# Recognition of a glyoxalase-like domain by a nanobody

The surface in question belongs to a glyoxalase-like domain-containing protein from Bacillaceae. It takes in one face of a helix, the loop and strand that follow, and outlying residues from another strand and loop. Charged side chains lie beside nonpolar ones and accessible backbone groups.

Target sequence: MLAIDHIIIAAKDPAQAAHKFGQKHNLTTIEGGKHSNWGTYNYLSYFSNDCYIEWLGIFDENLARKSDNPLVQQLVSALSNNIEGMIQFALRTNNMDEYVKHFDKISLDFTGPVPGYRQKPDGSDLHWRMLFPERKLPFLIEWGNGKNVPQDESLINEKQLKSITYEKAGKEYFNKAFQLDSAGVSILLENGKIKFSADQELDFIFE

Starting nanobody: EVQLVESGGGVVQPGGSLRLSCVASRIDLSRSYTAWYRQTPGNQRDWLATISDGGTTYYADSVKGRFTVSRDNAKNTVYLQMNSLRPEDTALYYCRDSTRNYWGQGTLVTVSS

Here is the predicted structure of the unmutated complex.
């Protein structure tokens, strides 16, 4: 079953954006790390239902502009047009090759799996894979150890991500890509829901 | 720049065999998912087979048992072995690296009855 893994907020200054958001909403935020191969870095805020917010920015513009990673390309496009805010979200799976096979079978254009890596502050390694279907869809993420959740429970906020709002015009394609069958205005995932709305902007709700 | 070059296409009789090659430059296929597709005029590309970075293989039902995908890491080459060819296998065959979403230019296979 798919789960919401995280949302991505494009930020020119992720540290400042995360700090301001955390102060406003009484959320703990932390530095995540650098993605040296992509020229990006992040700050994070973890919810209690195994998902988080990522504020993503660029520390090496030349490297980011040359990247083949579709999320990095999306970030570069947003920031170069002075757009900050939610640009993307990720769905967690433990069986990414099932989706690769599915995307091939239905001739859905996609990029990936793209390997990811960074070092955690405690010196341990964090590995993942990313799979990007085309057409304004969220990407799939698969962690090497199941989930990205901090060991220090004091870093996990009691609040929960409840829903992500996604454009209703893309509902059919979303359901086809992720092998979902929903007749209603929302789909329940493992840890939250996707709401389909006439609004074309991505949004999220937590409490 | 990344390039994928297919070769090994040609004319073959029904029931015959053909081996296609996809040679990559500036990308390491041993760290990529590589797929074979085919296309007939006026139609979309049809997926045939995929080999993962770890060597796991997947096949479309239409070619399962007749086609085999494999990789030679030393040559940075992915192969499609096609056996028991039929006239409906006539198409332009493409190699694709899905990890970075690159396509080759295609190689033509004609199965003439």
């Amino acid at each position: 079953m798919l789960a919401i893994d995280h949302i991505i907020i494009a930020a020119k200054d992720p540290a400042q954006a995360a700090h301001k958001f955390g102060q406003k909403h009484n959320l703990t935020t932390i530095e995540g790390g650098k993605h040296s191969n992509w020229g990006t870095y992040n700050y994070l805020s973890y919810f209690s239902n195994d998902c988080y917010i990522e504020w993503l920015g660029i520390f090496d513009e030349n490297l980011a502009r040359k990247s083949d990673n579709p999320l990095v390309q999306q970030l570069v496009s947003a920031l170069s047009n002075n757009i900050e805010g939610m640009i993307q979200f990720a769905l967690r799976t433990n069986n990414m090759d099932e989706y690769v096979k599915h995307f091939d079978k239905i001739s859905l254009d996609f990029t990936g799996p793209v390997p990811g890596y960074r070092q955690k502050p405690d010196g341990s390694d964090l590995h993942w894979r990313m799979l990007f279907p085309e057409r304004k869809l969220p990407f799939l993420i698969e962690w090497g150890n199941g989930k990205n959740v901090p060991q220090d429970e004091s870093l996990i906020n009691e609040k929960q991500l409840k829903s992500i709002t996604y454009e209703k015009a893309g509902k059919e394609y979303f359901n086809k890509a992720f092998q979902l069958d929903s007749a209603g205005v929302s789909i329940l995932l493992e840890n939250g829901k996707i709401k389909f709305s006439a609004d074309q902007e991505l949004d999220f709700i937590f409490e | 720049e990344v390039q994928l070059v297919e070769s090994g296409g040609g004319v073959v009789q029904p029931g015959g065999s053909l081996r296609l090659s996809c040679v990559a430059s500036r990308i390491d296929l041993s760290r990529s998912y590589t797929a074979w597709y085919r296309q007939t005029p006026g139609n979309q590309r049809d997926w045939l087979a995929t080999i993962s970075d770890g060597g796991t293989t997947y096949y479309a039902d239409s070619v399962k048992g007749r086609f085999t995908v494999s990789r030679d890491n030393a040559k940075n080459t992915v192969y499609l072995q096609m056996n028991s060819l039929r006239p409906e296998d006539t198409a332009l065959y493409y190699c694709r690296d899905s990890t970075r979403n690159y396509w080759g230019q295609g190689t033509l296979v004609t199965v003439s009855s």

All structures and binding effects here are computed rather than measured, and may be mistaken. Residues are numbered sequentially along each chain, not by an antibody scheme. Each variant carries one or more swaps in the nanobody and is compared with the incumbent, the best design up to that point.

## 1. S98F

Ser98, in the binder's CDR3, rests against the target's Phe110 and hydrogen-bonds to the backbone of its Gly112. The S98F variant is predicted to show greatly reduced binding. No reliable pose emerges. A phenyl ring may be hard to accommodate so close to the target's backbone without some polar group to compensate. The starting design remains the incumbent.

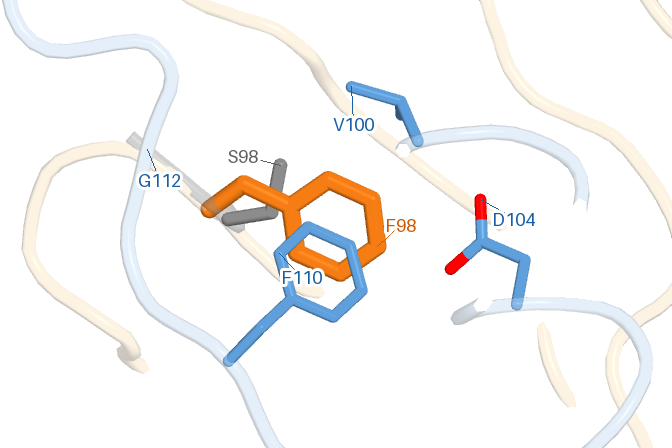
S98F overlaid on the earlier pose near target Phe110 and Gly112, with the old side chain gray, the new one orange and target residues blue. The close-ups each come from a single predicted structure, whose polar contacts are dashed; the text goes by what most predictions agree on, which may be fewer bonds.

## 2. Y33S

Tyr33 in CDR1 hydrogen-bonds to the target's Asp97 and Arg129 and packs against its Asp97, Val100 and Pro113. In the Y33S variant, predicted recognition is far poorer than in the incumbent, and the complex cannot be modelled with confidence. Serine keeps a hydroxyl, but presumably lacks both the reach for those polar partners and the ring that covers the nonpolar ones. Tyrosine stays.

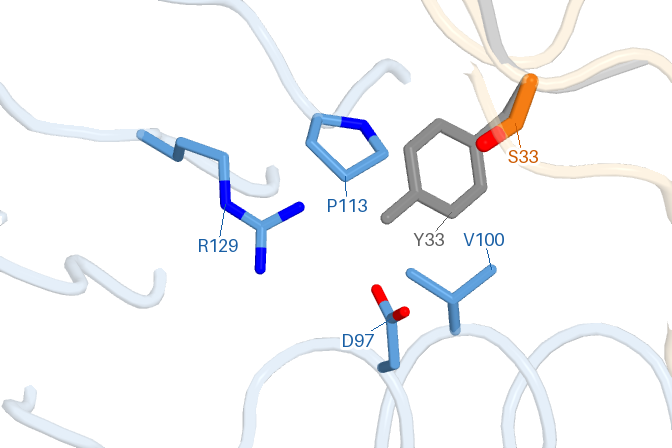
Y33S overlaid on the earlier pose, with target Asp97, Val100, Pro113 and Arg129.

## 3. T99I

Thr99 in CDR3 pairs its backbone with the target's Gly112 and hydrogen-bonds to the backbone of target Pro113. Variant T99I is predicted to be strongly affinity-lowering and is set aside. Its placement on the target is uncertain. Isoleucine is branched like threonine but has no hydroxyl, which suggests that the bond to Pro113 matters.

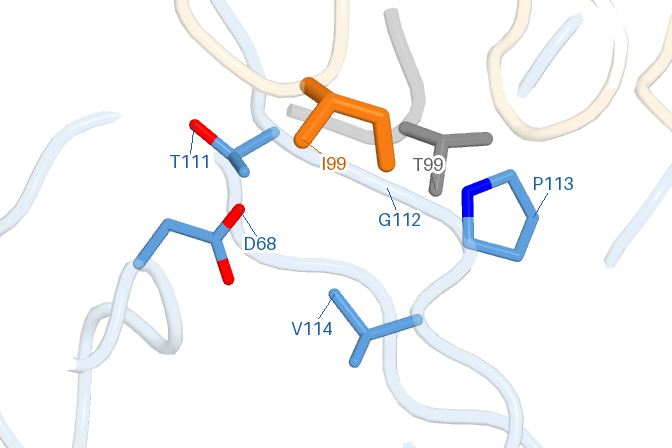
T99I with target Gly112, Pro113 and Val114.

## 4. S98W, R100P and N101K

These swaps all fall in CDR3. Ser98 meets the target's Phe110 and Gly112, Arg100 forms a salt bridge with target Asp68, and Asn101 hydrogen-bonds to target Asp109 while packing on Thr111. The variant shows much weaker predicted binding, with no dependable pose, and is dropped. Added bulk, a lost salt bridge and proline's backbone constraint could each contribute, but their effects cannot be separated.

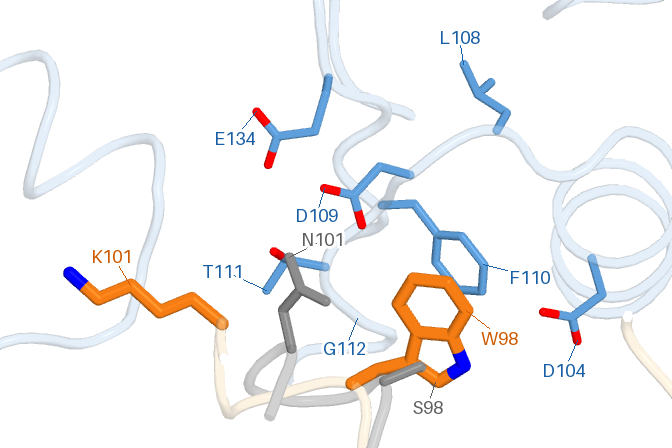
S98W and N101K overlaid on the earlier pose, near target Asp109, Phe110, Thr111 and Gly112.

## 5. N101T

Here Asn101, the partner of the target's Asp109 and Thr111, is exchanged alone. In the N101T variant, modelled recognition falls far below that of the incumbent, and no clear binding mode is found. Threonine can still form hydrogen bonds, but it branches next to the backbone and may resist a loop conformation that asparagine allows. The swap is not kept.

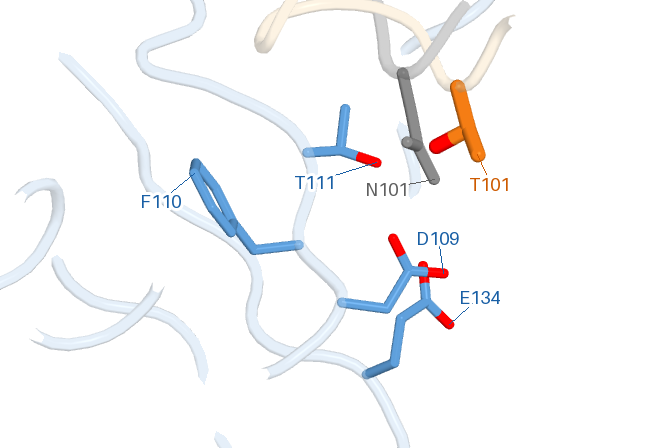
N101T overlaid on the earlier pose, with target Asp109, Phe110 and Thr111.

## 6. S52T

Ser52 in CDR2 has no persistent contact with the target. Variant S52T is predicted to be affinity-enhancing and becomes the incumbent. Thr52 only grazes the target's Asp97, which hardly explains the gain. The added methyl group may help to settle CDR2.

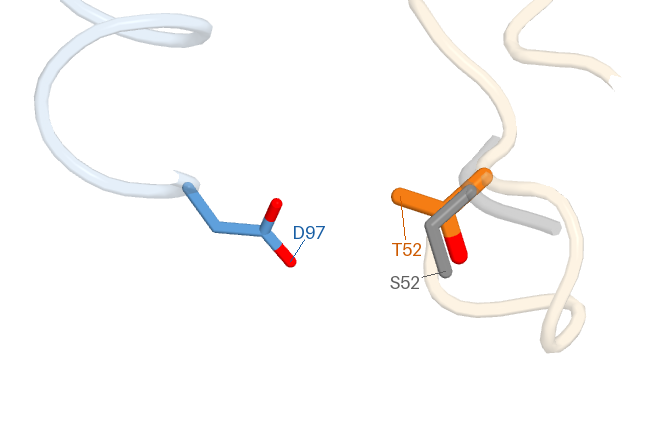
S52T beside target Asp97.

## 7. R31T, Y58W and S98H

Arg31 in CDR1 makes no lasting target contact. Tyr58 in CDR2 now packs on the target's Lys101 and hydrogen-bonds to its Asp104, while Ser98 lies against target Phe110 and Gly112. The variant shows improved predicted binding, and all three swaps are carried forward.

Thr31 also stays clear of the target. Trp58 spreads across the target's Asp97, Val100 and Lys101, and His98 keeps the Phe110 packing and the backbone pairing with Gly112. Binder Tyr37 gains packing on target Asp104, while binder Thr50 loses its hydrogen bond there. Broader coverage of the helix is a plausible benefit, though no swap can be credited alone.

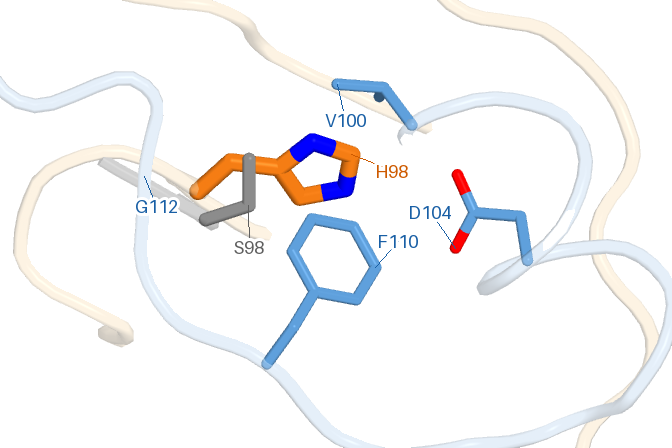
S98H with target Val100, Asp104, Phe110 and Gly112.

## 8. T99R

Thr99 still hydrogen-bonds to the backbone of the target's Pro113. In the T99R variant, recognition is predicted to be far poorer than in the incumbent, and the nanobody finds no convincing position. Arginine can donate hydrogen bonds, but only from the end of a long chain, so the site seems to need a donor close to the backbone. Threonine is retained.

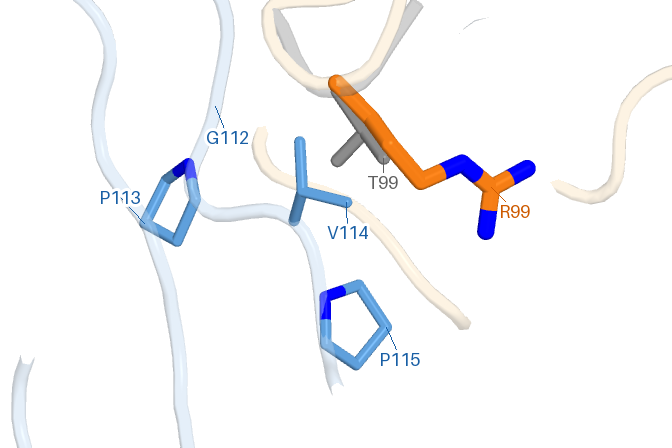
T99R overlaid on the earlier pose, along target Gly112, Pro113, Val114 and Pro115.

## 9. Y102W

Tyr102, at the end of CDR3, only brushes the target's Asp68. Variant Y102W is predicted to be roughly affinity-preserving. Trp102 does pack on Asp68, but extra aromatic surface apparently offers little to a carboxylate. The incumbent stands.

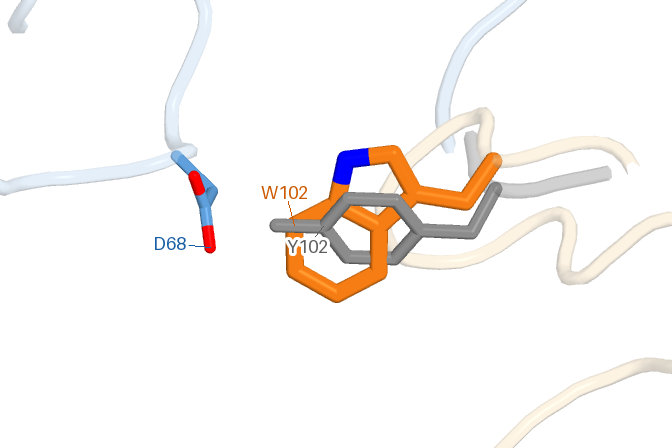
Y102W beside target Asp68.

## 10. R96Q

Arg96, at the base of CDR3, hydrogen-bonds to the backbone of the target's Phe110. The R96Q variant shows sharply reduced predicted binding and yields no trustworthy complex. Glutamine is shorter and neutral, so it may miss that backbone and forfeit attraction to the target's nearby Asp104 and Asp109. Arginine stays.

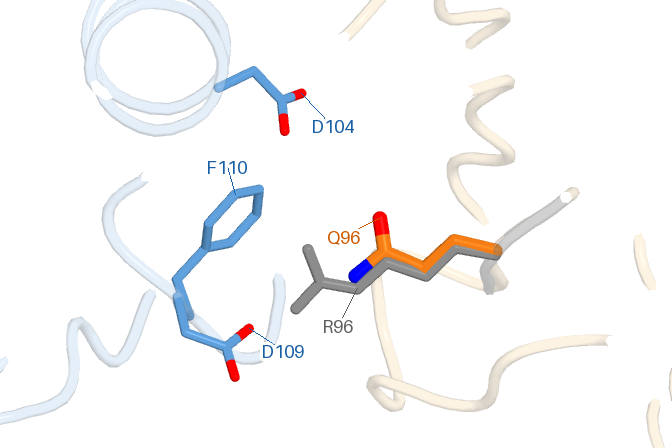
R96Q overlaid on the earlier pose, with target Asp104, Asp109 and Phe110.

## 11. Y102R

This swap again replaces Tyr102 and its glancing contact with the target's Asp68. In the Y102R variant, predicted recognition improves over the incumbent, which it replaces. Arg102 forms a salt bridge with Asp68. Elsewhere, binder Arg100 gains packing on Asp68, and binder Arg96 gains a salt bridge to target Asp104 and packing on Phe110. The contrast with tryptophan suggests that complementary charge counts for more here than contact area.

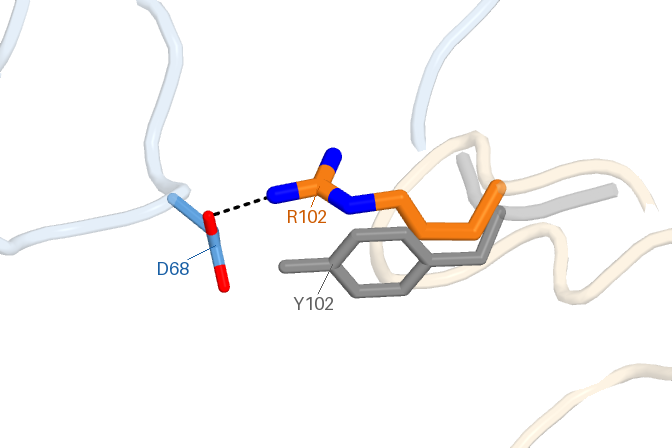
Y102R beside target Asp68.

## 12. T50G

Thr50 in CDR2 makes only marginal contact with the target's Asp104. Variant T50G is predicted to be strongly affinity-lowering, with no settled pose, and is discarded. So faint a contact does not account for the loss. Glycine may loosen the strand or leave a cavity beneath the binder's neighbouring aromatic side chains.

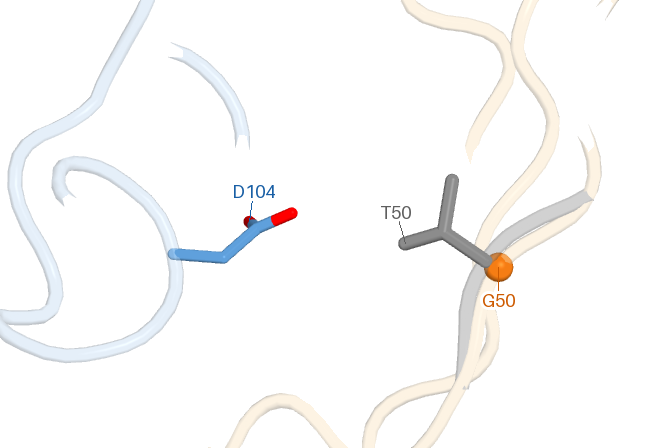
T50G overlaid on the earlier pose, beside target Asp104.

## 13. T99I

Isoleucine again replaces Thr99 and its hydrogen bond to the target's Pro113 backbone, now in the current incumbent. The variant shows reduced predicted binding and is not adopted. This time a pose is obtained, with Ile99 packed on target Val114. The hydrogen bond is gone, however, and binder Arg96 loses its salt bridges to target Asp104 and Asp109 and its packing on Phe110. The new nonpolar contact seems to come at the cost of the loop's wider fit.

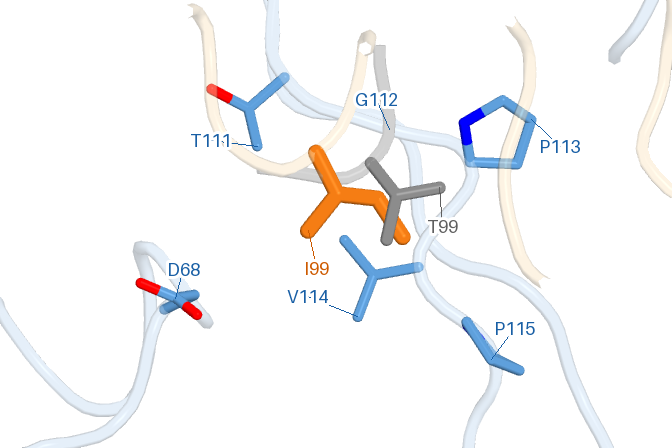
T99I with target Gly112, Pro113, Val114 and Pro115.

## 14. H98F, T99V and R100K

In the incumbent's CDR3, His98 meets the target's Phe110 and Gly112, Thr99 bonds to target Pro113, and Arg100 packs and pairs with target Asp68. Predicted recognition in this variant is far poorer, no credible pose is found, and the swaps are abandoned. Each looks conservative, yet together they remove the imidazole, hydroxyl and guanidinium groups, all of them hydrogen-bond donors. The loss cannot be assigned to any one.

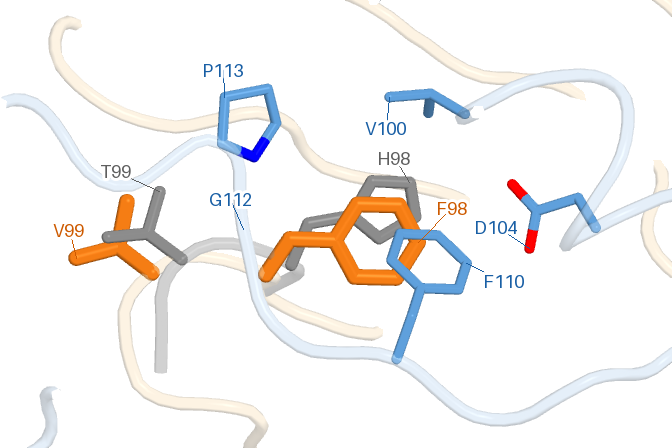
H98F and T99V overlaid on the earlier pose, with target Asp104, Phe110, Gly112 and Pro113.

## 15. R100E

Arg100 lies against the target's Asp68 and forms a salt bridge with it. Variant R100E is expected to be strongly affinity-lowering, and its docking is unresolved. The reversal would bring two carboxylates together, probably replacing attraction with repulsion. The incumbent is unchanged.

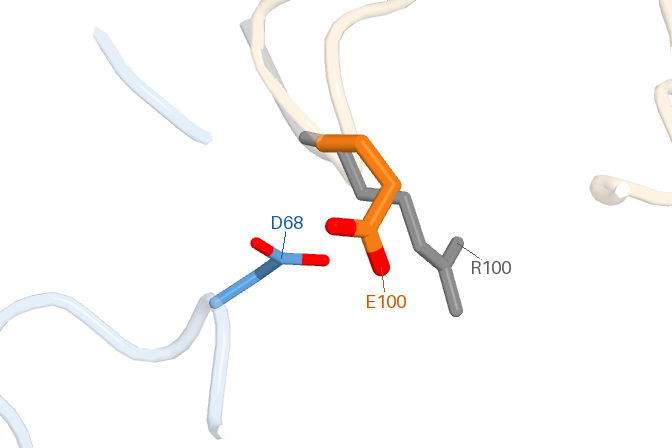
R100E overlaid on the earlier pose, beside target Asp68.

## 16. N101G

Asn101 hydrogen-bonds to the target's Asp109 and Phe110 backbone and packs on its Thr111. The N101G variant shows improved predicted binding and becomes the incumbent.

Gly101 scarcely touches Thr111, but contacts shift around the target's Asp104. The binder's Thr50, Trp58 and His98 gain hydrogen bonds to it, while Tyr37 lets go of it and Trp58 leaves target Asp97. Glycine and asparagine both tolerate backbone angles that threonine disfavors, so conformational freedom may matter more at this position than side-chain contacts.

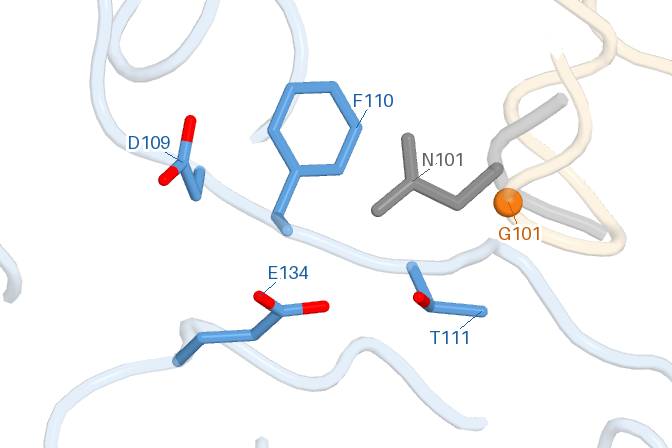
N101G with target Asp109, Phe110 and Thr111.

## 17. R100T

Arg100 now packs on the target's Asp68 without a steady salt bridge. In the R100T variant, computed recognition is far poorer than in the incumbent, and no pose can be assigned with assurance. Since even a neutral replacement fares badly, repulsion is probably not the whole explanation for R100E. Arginine's length and positive charge may both be useful, and it stays.

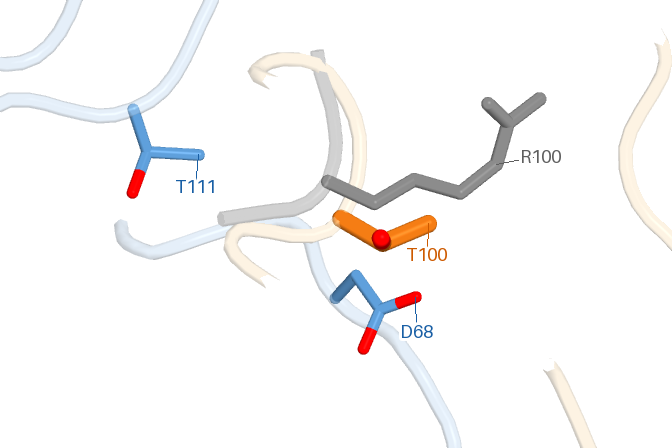
R100T overlaid on the earlier pose, with target Asp68 and Thr111.

## 18. G54D, H98K and R102Y

Gly54 in CDR2 has no regular target partner. His98 hydrogen-bonds to the target's Asp104 and engages its Phe110 and Gly112, while Arg102 forms a salt bridge with target Asp68. The variant is predicted to be affinity-lowering and is not kept.

Asp54 makes no steady contact. Lys98 retains the Phe110 and Gly112 contacts and forms a salt bridge with Asp104, while Tyr102 packs on and hydrogen-bonds to Asp68. Undoing the favorable Y102R swap is a likely contributor, though the other two swaps are not tested separately.

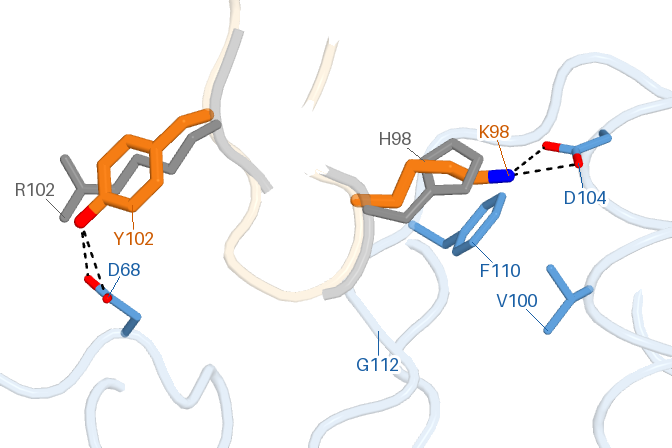
H98K and R102Y with target Asp68, Asp104, Phe110 and Gly112.

## What the predictions favor

The best design is variant 16, which carries R31T, S52T, Y58W, S98H, N101G and Y102R. Its interface is modelled with confidence, and its predicted binding is far better than that of the starting nanobody.

Final nanobody: EVQLVESGGGVVQPGGSLRLSCVASRIDLSTSYTAWYRQTPGNQRDWLATITDGGTTWYADSVKGRFTVSRDNAKNTVYLQMNSLRPEDTALYYCRDHTRGRWGQGTLVTVSS

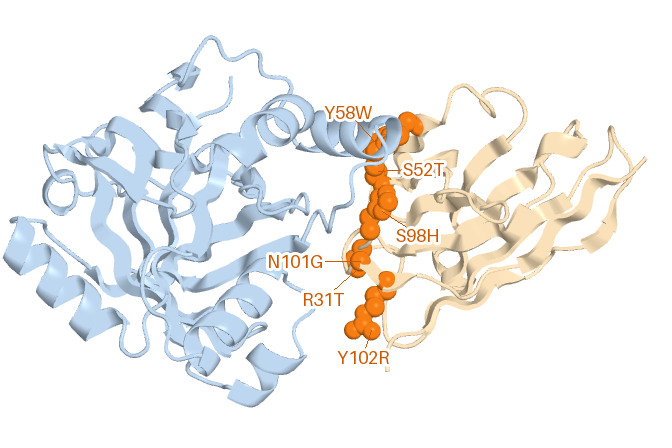
The final complex, with the target pale blue, the binder pale orange and side chains that differ from the start as orange spheres.

Over the target's helix, the predictions favor aromatic side chains accompanied by hydrogen-bond donors. Binder Tyr33 links target Asp97 and Arg129 while covering Val100 and Pro113. Binder Trp47 packs on target Asp104 and Lys105, and Trp58 on target Val100 and Lys101. Target Asp104 takes hydrogen bonds from the binder's Thr50, Trp58 and His98, although Trp58 and His98 were only introduced together. Threonine is also preferred to serine at binder position 52.

Along the target's stretch from Phe110 to Pro113, the models favor a CDR3 that bonds to the backbone, using arginine at 96, a compatible residue such as histidine at 98, and threonine at 99. Glycine at 101 seems to let this loop settle. Opposite target Asp68, they favor arginine at both binder positions 100 and 102.

The predictions argue against stripping down binder Tyr33 or Thr50, neutralizing Arg96, placing phenylalanine at 98, exchanging the Thr99 hydroxyl for a nonpolar or long side chain, putting an acidic or short residue at 100, and using threonine at 101.